User: What surface does this minibinder cover on its target, an N-acetylmuramoyl-L-alanine amidase?

Target sequence: MSMIAFIGIYMAGCSQEQPKKETTSSIQEKNKDTKEDAPVEKQQEQEKNEESQAIQTNEQVEHKQEEVSSEEKKEETTPVQPTEQPVQNNEQKVEGNEKQEKFLVVIDPGHQQKANLNLEPIGPGATTQKYKVTDGTTGVVTKKREAVLVLEMAFLLKEKLEAKGIQVLMTRTSQDVDISNKERATFANNHKANLFLRLHADGSENPNESGFAVLTPAEGSPYTKEIYAESLQISQMIVNKMRENQQVKVNGIKFRDDLSGFNWAKVPGVLLELGFMSNYEEDKKLSDPQYVNSLLQSVTDSVDAYRKSKA

Starting binder: SLREFLEEFARRNGGHRDSEDDSIYVAPGRDPDTGEERLYVRNRASRDPWEPISDFDDEVRELLRRLRR

Predicted structure:
Amino acid sequence: MSMIAFIGIYMAGCSQEQPKKETTSSIQEKNKDTKEDAPVEKQQEQEKNEESQAIQTNEQVEHKQEEVSSEEKKEETTPVQPTEQPVQNNEQKVEGNEKQEKFLVVIDPGHQQKANLNLEPIGPGATTQKYKVTDGTTGVVTKKREAVLVLEMAFLLKEKLEAKGIQVLMTRTSQDVDISNKERATFANNHKANLFLRLHADGSENPNESGFAVLTPAEGSPYTKEIYAESLQISQMIVNKMRENQQVKVNGIKFRDDLSGFNWAKVPGVLLELGFMSNYEEDKKLSDPQYVNSLLQSVTDSVDAYRKSKA
Amino acid sequence: SLREFLEEFARRNGGHRDSEDDSIYVAPGRDPDTGEERLYVRNRASRDPWEPISDFDDEVRELLRRLRR
Repeated sequence: MSMIAFIGIYMAGCSQEQPKKETTSSIQEKNKDTKEDAPVEKQQEQEKNEESQAIQTNEQVEHKQEEVSSEEKKEETTPVQPTEQPVQNNEQKVEGNEKQEKFLVVIDPGHQQKANLNLEPIGPGATTQKYKVTDGTTGVVTKKREAVLVLEMAFLLKEKLEAKGIQVLMTRTSQDVDISNKERATFANNHKANLFLRLHADGSENPNESGFAVLTPAEGSPYTKEIYAESLQISQMIVNKMRENQQVKVNGIKFRDDLSGFNWAKVPGVLLELGFMSNYEEDKKLSDPQYVNSLLQSVTDSVDAYRKSKA
Repeated sequence: SLREFLEEFARRNGGHRDSEDDSIYVAPGRDPDTGEERLYVRNRASRDPWEPISDFDDEVRELLRRLRR
């Protein structure tokens, strides 16, 4: 191995974004006056938050098996265009009234059918790069792809949130899209969402790993300073409510400073790892309607409580 | 190719399936002995050191030029 890579000297930080850091995150790209560019910074020493990682990297994408030849699915169920439906919040529902305090959640069903393995910066001004968007993992029993699972979850969660009077937009409503993690955050920013809620499922080479987790912007990150406090508030509310759900194993909050979807966001954000598709039981539970309904109800109740706390 | 190298590097570390696939990070840096600007890769594990990419000179130089900001 090697070559000595001795770079730590400059880059400092093992906070995962080393070699460079970026400190602030402003509305991406727009600043004709320029300015906020790169303050880097951040040299953090290691963060030991890196935990289990995905495991199913096999691109099982080999298709073919979507078992389901029966994909005569339901795809055509909802209208979904990539070009998003025009933001039509629900005002039509209460005509003549003003919904004074609209609370808008942008749900980001993670991943998509085809990865885009081009690189993009992990935050404004960052020199560290990550893939724009990947195609996710695949369930070890169901063989369902994560991108399919989380889109189904997103539609169910949207219905539950809307039943509480919360407005919802989604970053995608189909599989055949090409929207990077930066672009997903930018969508939430441009709509001024009150919460950017990202849905994922986990994967690990250890098939015994299991549990629901909430990933949240880390306190010392230069990219997410302005959203840290509110992001932590809703993350803790989700974890607390989920711990009351006896059907769900809860792993707690994991803080991250290296997620592009947080680092480009200007609104509070959380990422839910709904469970491990690499775990035999959890892969099956994530396709069990009763479990899914219970899990998403706990998320819904948490978001509703968060919305009320901001009133 | 550089792309194939990065994809293989990402596969080796096994932990890339959470969230945004944190299996690979790429960044410019300078060799502490020679001062030469180089491209470095690393997976998410915070204890792994950054490794310099030693091959693919033309592709690396082009990527460094694009990341120079």

Reply: It covers a patch of strands and loops rich in charged and polar side chains, mainly using a long loop and its first strand. All structures and outcomes here are computed predictions, not measurements. Each candidate is compared with the reference, the best design so far.

User: What does S19G+Y25F do to the binder?

Reply: It ranks better and becomes the reference. In the loop, G19 hydrogen-bonds through its backbone to target H200 and E273, giving up serine's bond to H111. On the first strand, F25 loses tyrosine's hydrogen bond to target D258 but still rests against T128, K130 and D258. Both hydroxyls seem dispensable, though neither substitution is tested alone.

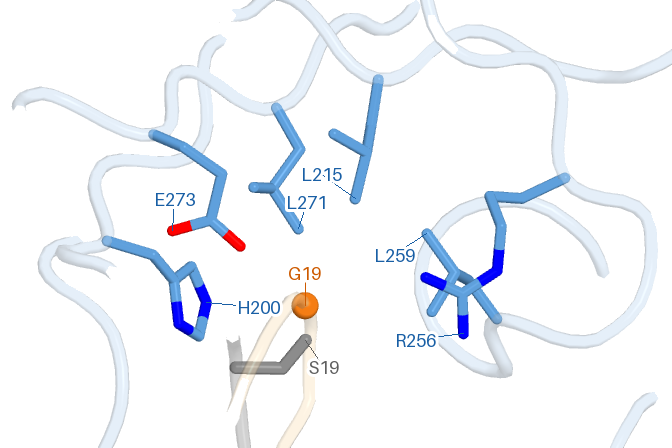
S19G near target H200 and E273, with the old side chain gray, the new one orange and target residues blue. Each close-up shows one of several predicted models, with close polar atoms joined by dashes; some don't hold up in repeat predictions, and the text doesn't count them.

User: And R30V+Y40F+E59L?

Reply: This candidate ranks far worse, with no reliable binding arrangement predicted. These positions, on two strands and the second helix, have no stable target contacts in the reference, so contacts don't explain the result.

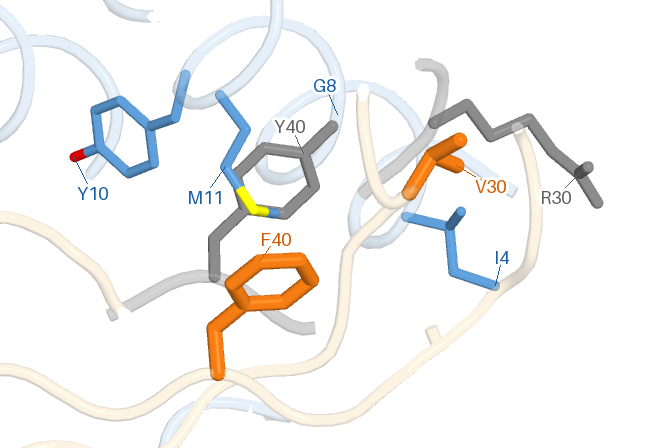
Y40F and R30V, with target I4, G8, Y10 and M11.

User: What about R66E+R69A, at the binder's tail?

Reply: The ranking is essentially unchanged, so the reference stays. Neither position holds the target before or after, which may explain the tolerance for losing two positive charges.

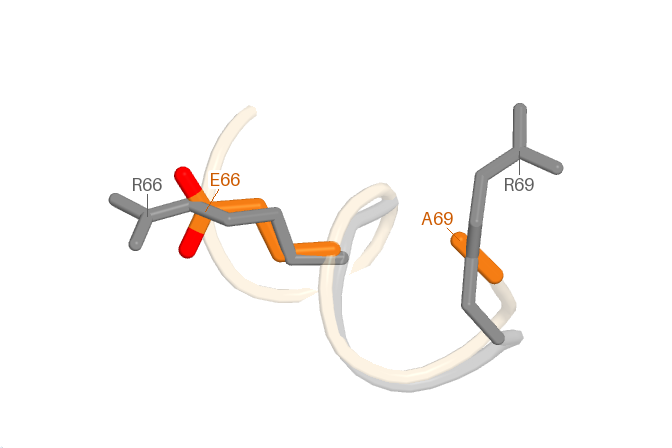
R66E and R69A, with no target residue close enough to draw.

User: How does E8K+E20Q fare?

Reply: It is expected to hurt. The binder's loop residue E20 forms salt bridges with target K130 and R198 and hydrogen bonds to the backbone of S260 and G261. Neutral Q20 loses these and bonds to H200 instead. Position 8, in the first helix, stays off the interface, so the missing charge at 20 is the likelier cause.

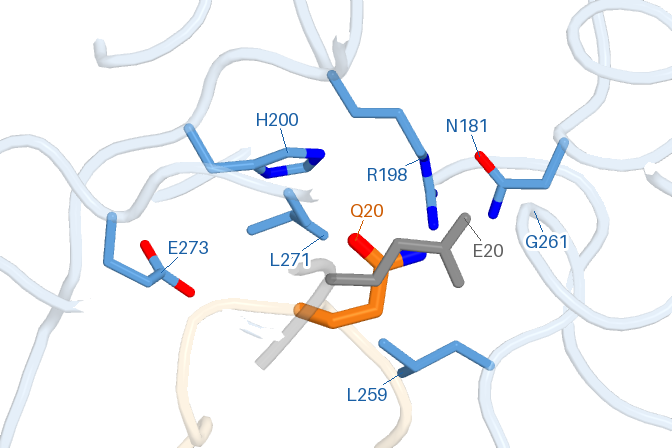
E20Q among target R198, H200, L259 and G261.

User: What happens with H16E+W50V?

Reply: It ranks much worse, and the binder has no dependable placement. In the reference, loop residues H16 and W50 lie against target S204 and graze T128, respectively. Either the new acid or the loss of tryptophan's bulk could be responsible.

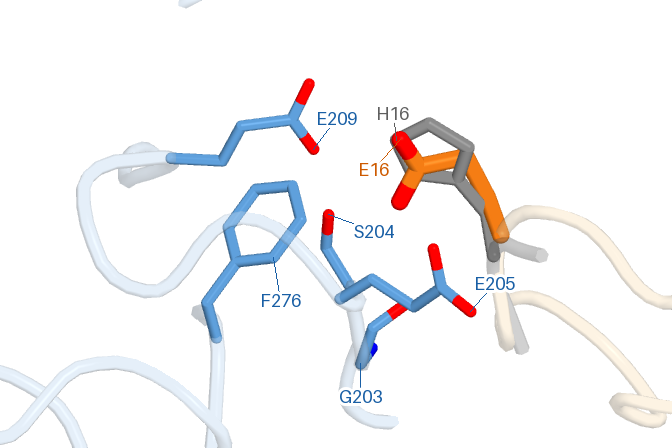
H16E near target S204, E205 and F276.

User: And R12S+D21E+R44K?

Reply: That ranks worse. The binder's D21 hydrogen-bonds to target T134, whereas the longer E21 only brushes T134 and H111. R44's salt bridge with target D258 dwindles to a faint contact with lysine. Position 12 makes no lasting contact either way. Both loop interactions may depend on precise side-chain geometry.

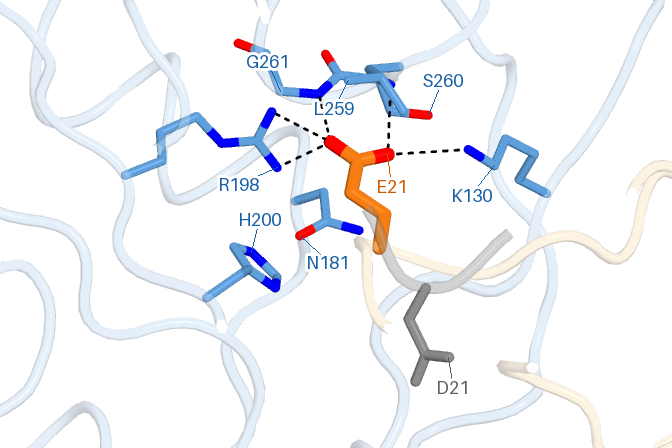
D21E, with target K130, N181 and R198.

User: What about R12Y+R17A?

Reply: It is expected to hurt badly, leaving the binding arrangement uncertain. Binder R17 hydrogen-bonds to the backbone of target G136 and pairs backbone to backbone with G203. Alanine removes its long, charged side chain, but the tyrosine at previously noncontacting position 12 could also matter.

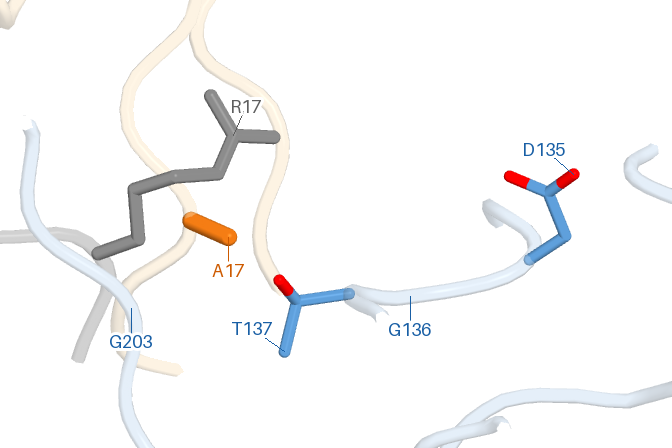
R17A near target D135, G136 and G203.

User: And E7M+R17L?

Reply: This also ranks far worse, without a trustworthy placement. Helix residue E7 sits against target L117 in the reference. Leucine at 17 offers bulk but no side-chain hydrogen bonds, perhaps a poor match for the polar target backbone there, though E7M clouds that inference.

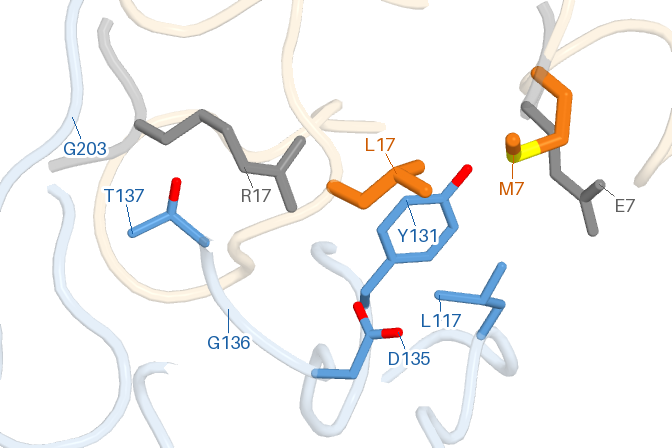
R17L and E7M, with target L117, G136 and G203.

User: How does G14P+D55S compare?

Reply: It comes out about level and is not kept. P14 leans on target E205, which glycine only skims, while S55 loses aspartate's contact with target Q28. These loop changes may be minor or may cancel.

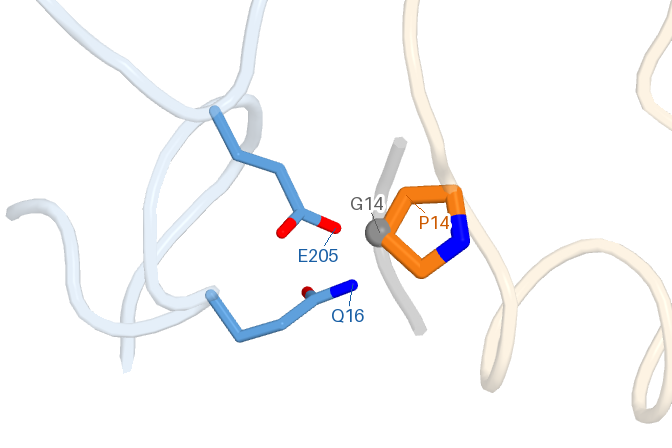
G14P beside target Q16 and E205.

User: What does R3A+R17K+D48T do?

Reply: It ranks better, giving a new reference. K17 retains the positive charge and the backbone pairing with target G203, although the bond to G136 goes. A3 drops arginine's light touch on target L117 and N118, and position 48 stays off the interface. As the binder shifts, its R44 gains a salt bridge with target D257 and escapes the like charge of R256. That may account for the gain, but no single substitution can be credited.

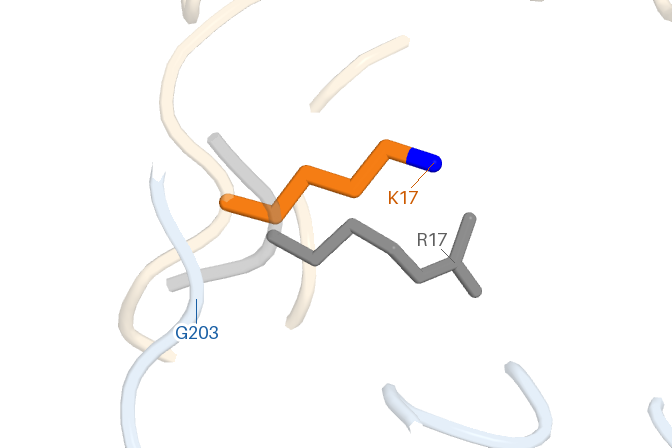
R17K beside target G203.

User: Next, R30W+R66K+R69Y?

Reply: The candidate ranks worse. W30, on the first strand, gains a contact with target K42, while the two tail positions remain uninvolved. The contacts offer no clear reason for the decline.

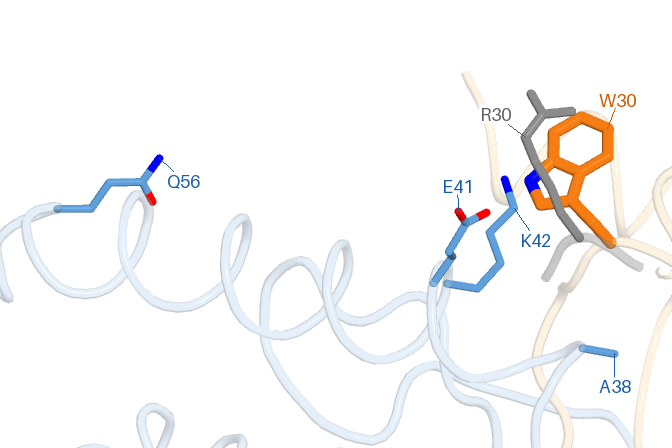
R30W near target A38, E41 and K42.

User: And G15N+G19D?

Reply: These are expected to hurt. N15 loses glycine's backbone bond to target E205. D19 bonds to target H111 and forms a salt bridge with R256, but gives up the backbone bonds to H200 and E273 and puts negative charge beside E273. Binder K17 also loses its pairing with target G203. The loop may need glycine's small size or flexibility at one or both positions.

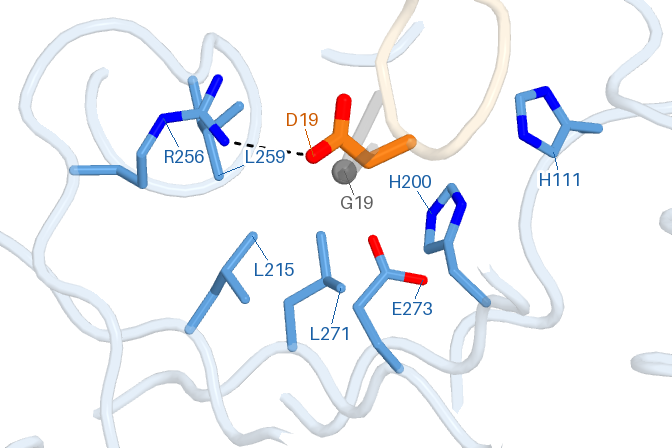
G19D among target H111, H200, R256 and E273.

User: What about G19P+R68L?

Reply: It ranks far worse, and no convincing complex emerges. Proline restricts the backbone and lacks an amide hydrogen, plausibly disrupting G19's bonds to target H200 and E273. R68, in the second helix, has no stable target contact to lose.

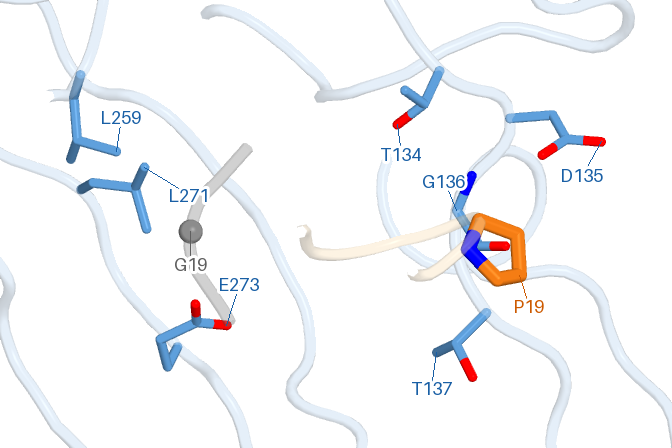
G19P, with target T134, L259 and E273.

User: How about G14E+L63N?

Reply: It makes little difference, and the reference stands. E14 skims target E205 as glycine does. In the second helix, N63 trades leucine's faint contact with target L119 for a hydrogen bond to Q129. Losing the binder G15 bond to E205 and the R44 bridge to D257 may offset that.

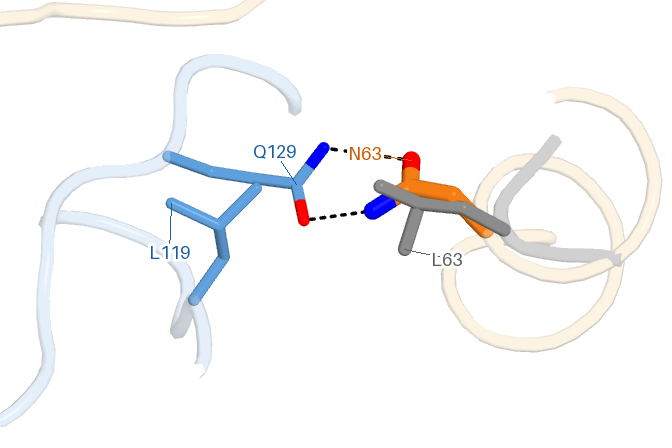
L63N near target L119 and Q129.

User: What happens with H16D+F25H+R68L?

Reply: It ranks far worse. Binder H16 bonds to target D202 and touches S204 and F276; D16 loses those contacts and sits near negatively charged E205. H25 keeps phenylalanine's neighbors, and position 68 remains off the interface. Binder E20 also loses contact with target N181 and S260. This candidate alone cannot separate the causes.

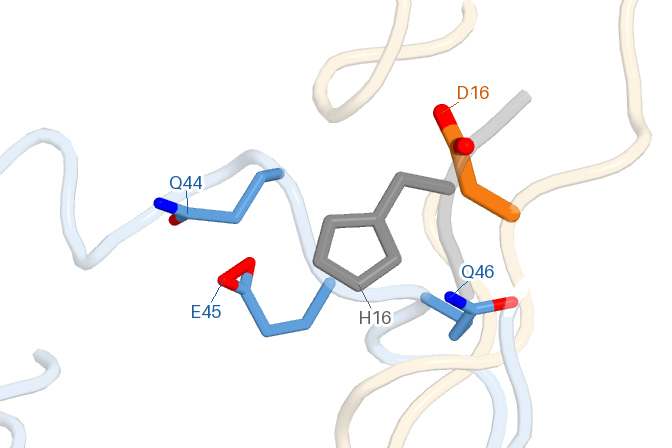
H16D, with target Q44, E45 and Q46.

User: And H16D+R68L, leaving F25 in place?

Reply: This ranks better and is the new reference. D16 now hydrogen-bonds to target S204 and the backbone of E205, perhaps outweighing E205's nearby charge. L68 makes no stable contact, though its share in the gain is unknown.

The previous candidate differs only by F25H, so that substitution is expected to hurt greatly in this setting. Target T128, K130 and D258 apparently suit a six-membered aromatic ring better than the smaller, more polar histidine.

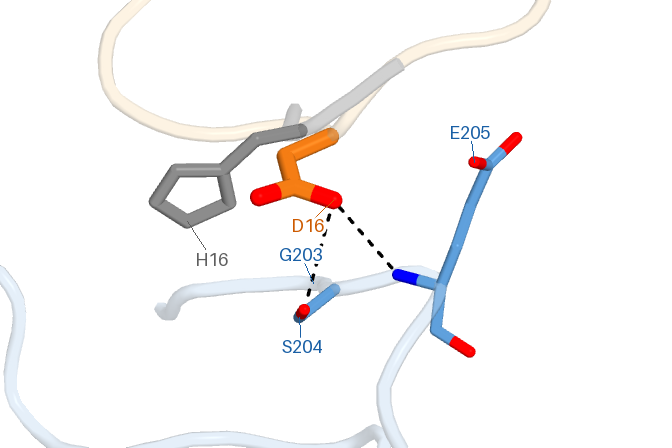
H16D beside target G203, S204 and E205.

User: What about E4A+K17S+D58P?

Reply: It ranks worse and is set aside. S17 preserves lysine's contacts with target G203, and helix positions 4 and 58 stay off the interface. However, binder E7 loses target L117, and binder Y40 loses target P39. Proline may disturb the second helix, or lysine's charge may matter.

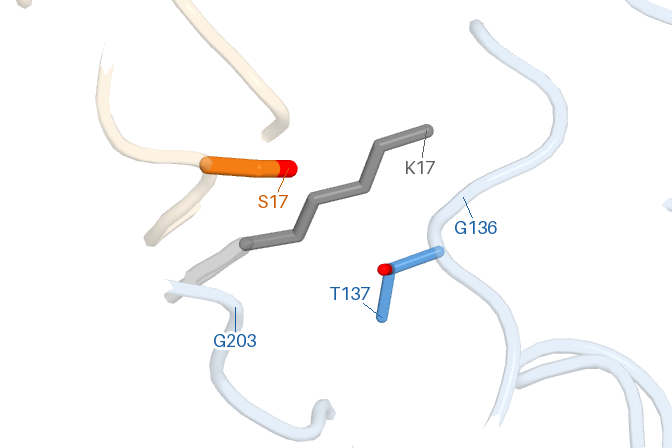
K17S near target G136, T137 and G203.

User: Which design is best overall?

Reply: The one carrying R3A+H16D+R17K+S19G+Y25F+D48T+R68L. It ranks far better than the start, with a confidently predicted interface.

Final binder: SLAEFLEEFARRNGGDKDGEDDSIFVAPGRDPDTGEERLYVRNRASRTPWEPISDFDDEVRELLRRLLR

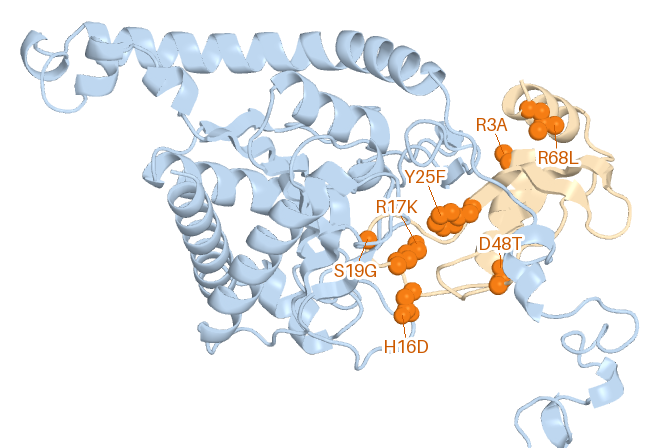
The whole final complex, with the target pale blue, the binder pale orange and side chains that differ from the start as orange spheres.

User: So what does this target want from a binder?

Reply: The predictions favor a polar loop at binder positions 15 to 22, followed by a largely nonpolar strand. The loop does best with glycines at 15 and 19, aspartate at 16 for target S204 and E205, and a long, positive residue at 17 by G203. Binder E20 meets target K130 and R198, D21 touches T134, and D22 bridges to K130 and R256.

Further along, binder I24 rests on target Y131, F25 covers T128, K130 and D258, and V26 pairs its backbone with Q129. From another loop, binder R44 bridges to target D257 and D258.

The clearest thing to avoid is histidine at 25. The predictions also disfavor neutralizing 20, lengthening 21, aspartate or proline at 19, and alanine, leucine or serine at 17, although each of these is tested only alongside other substitutions.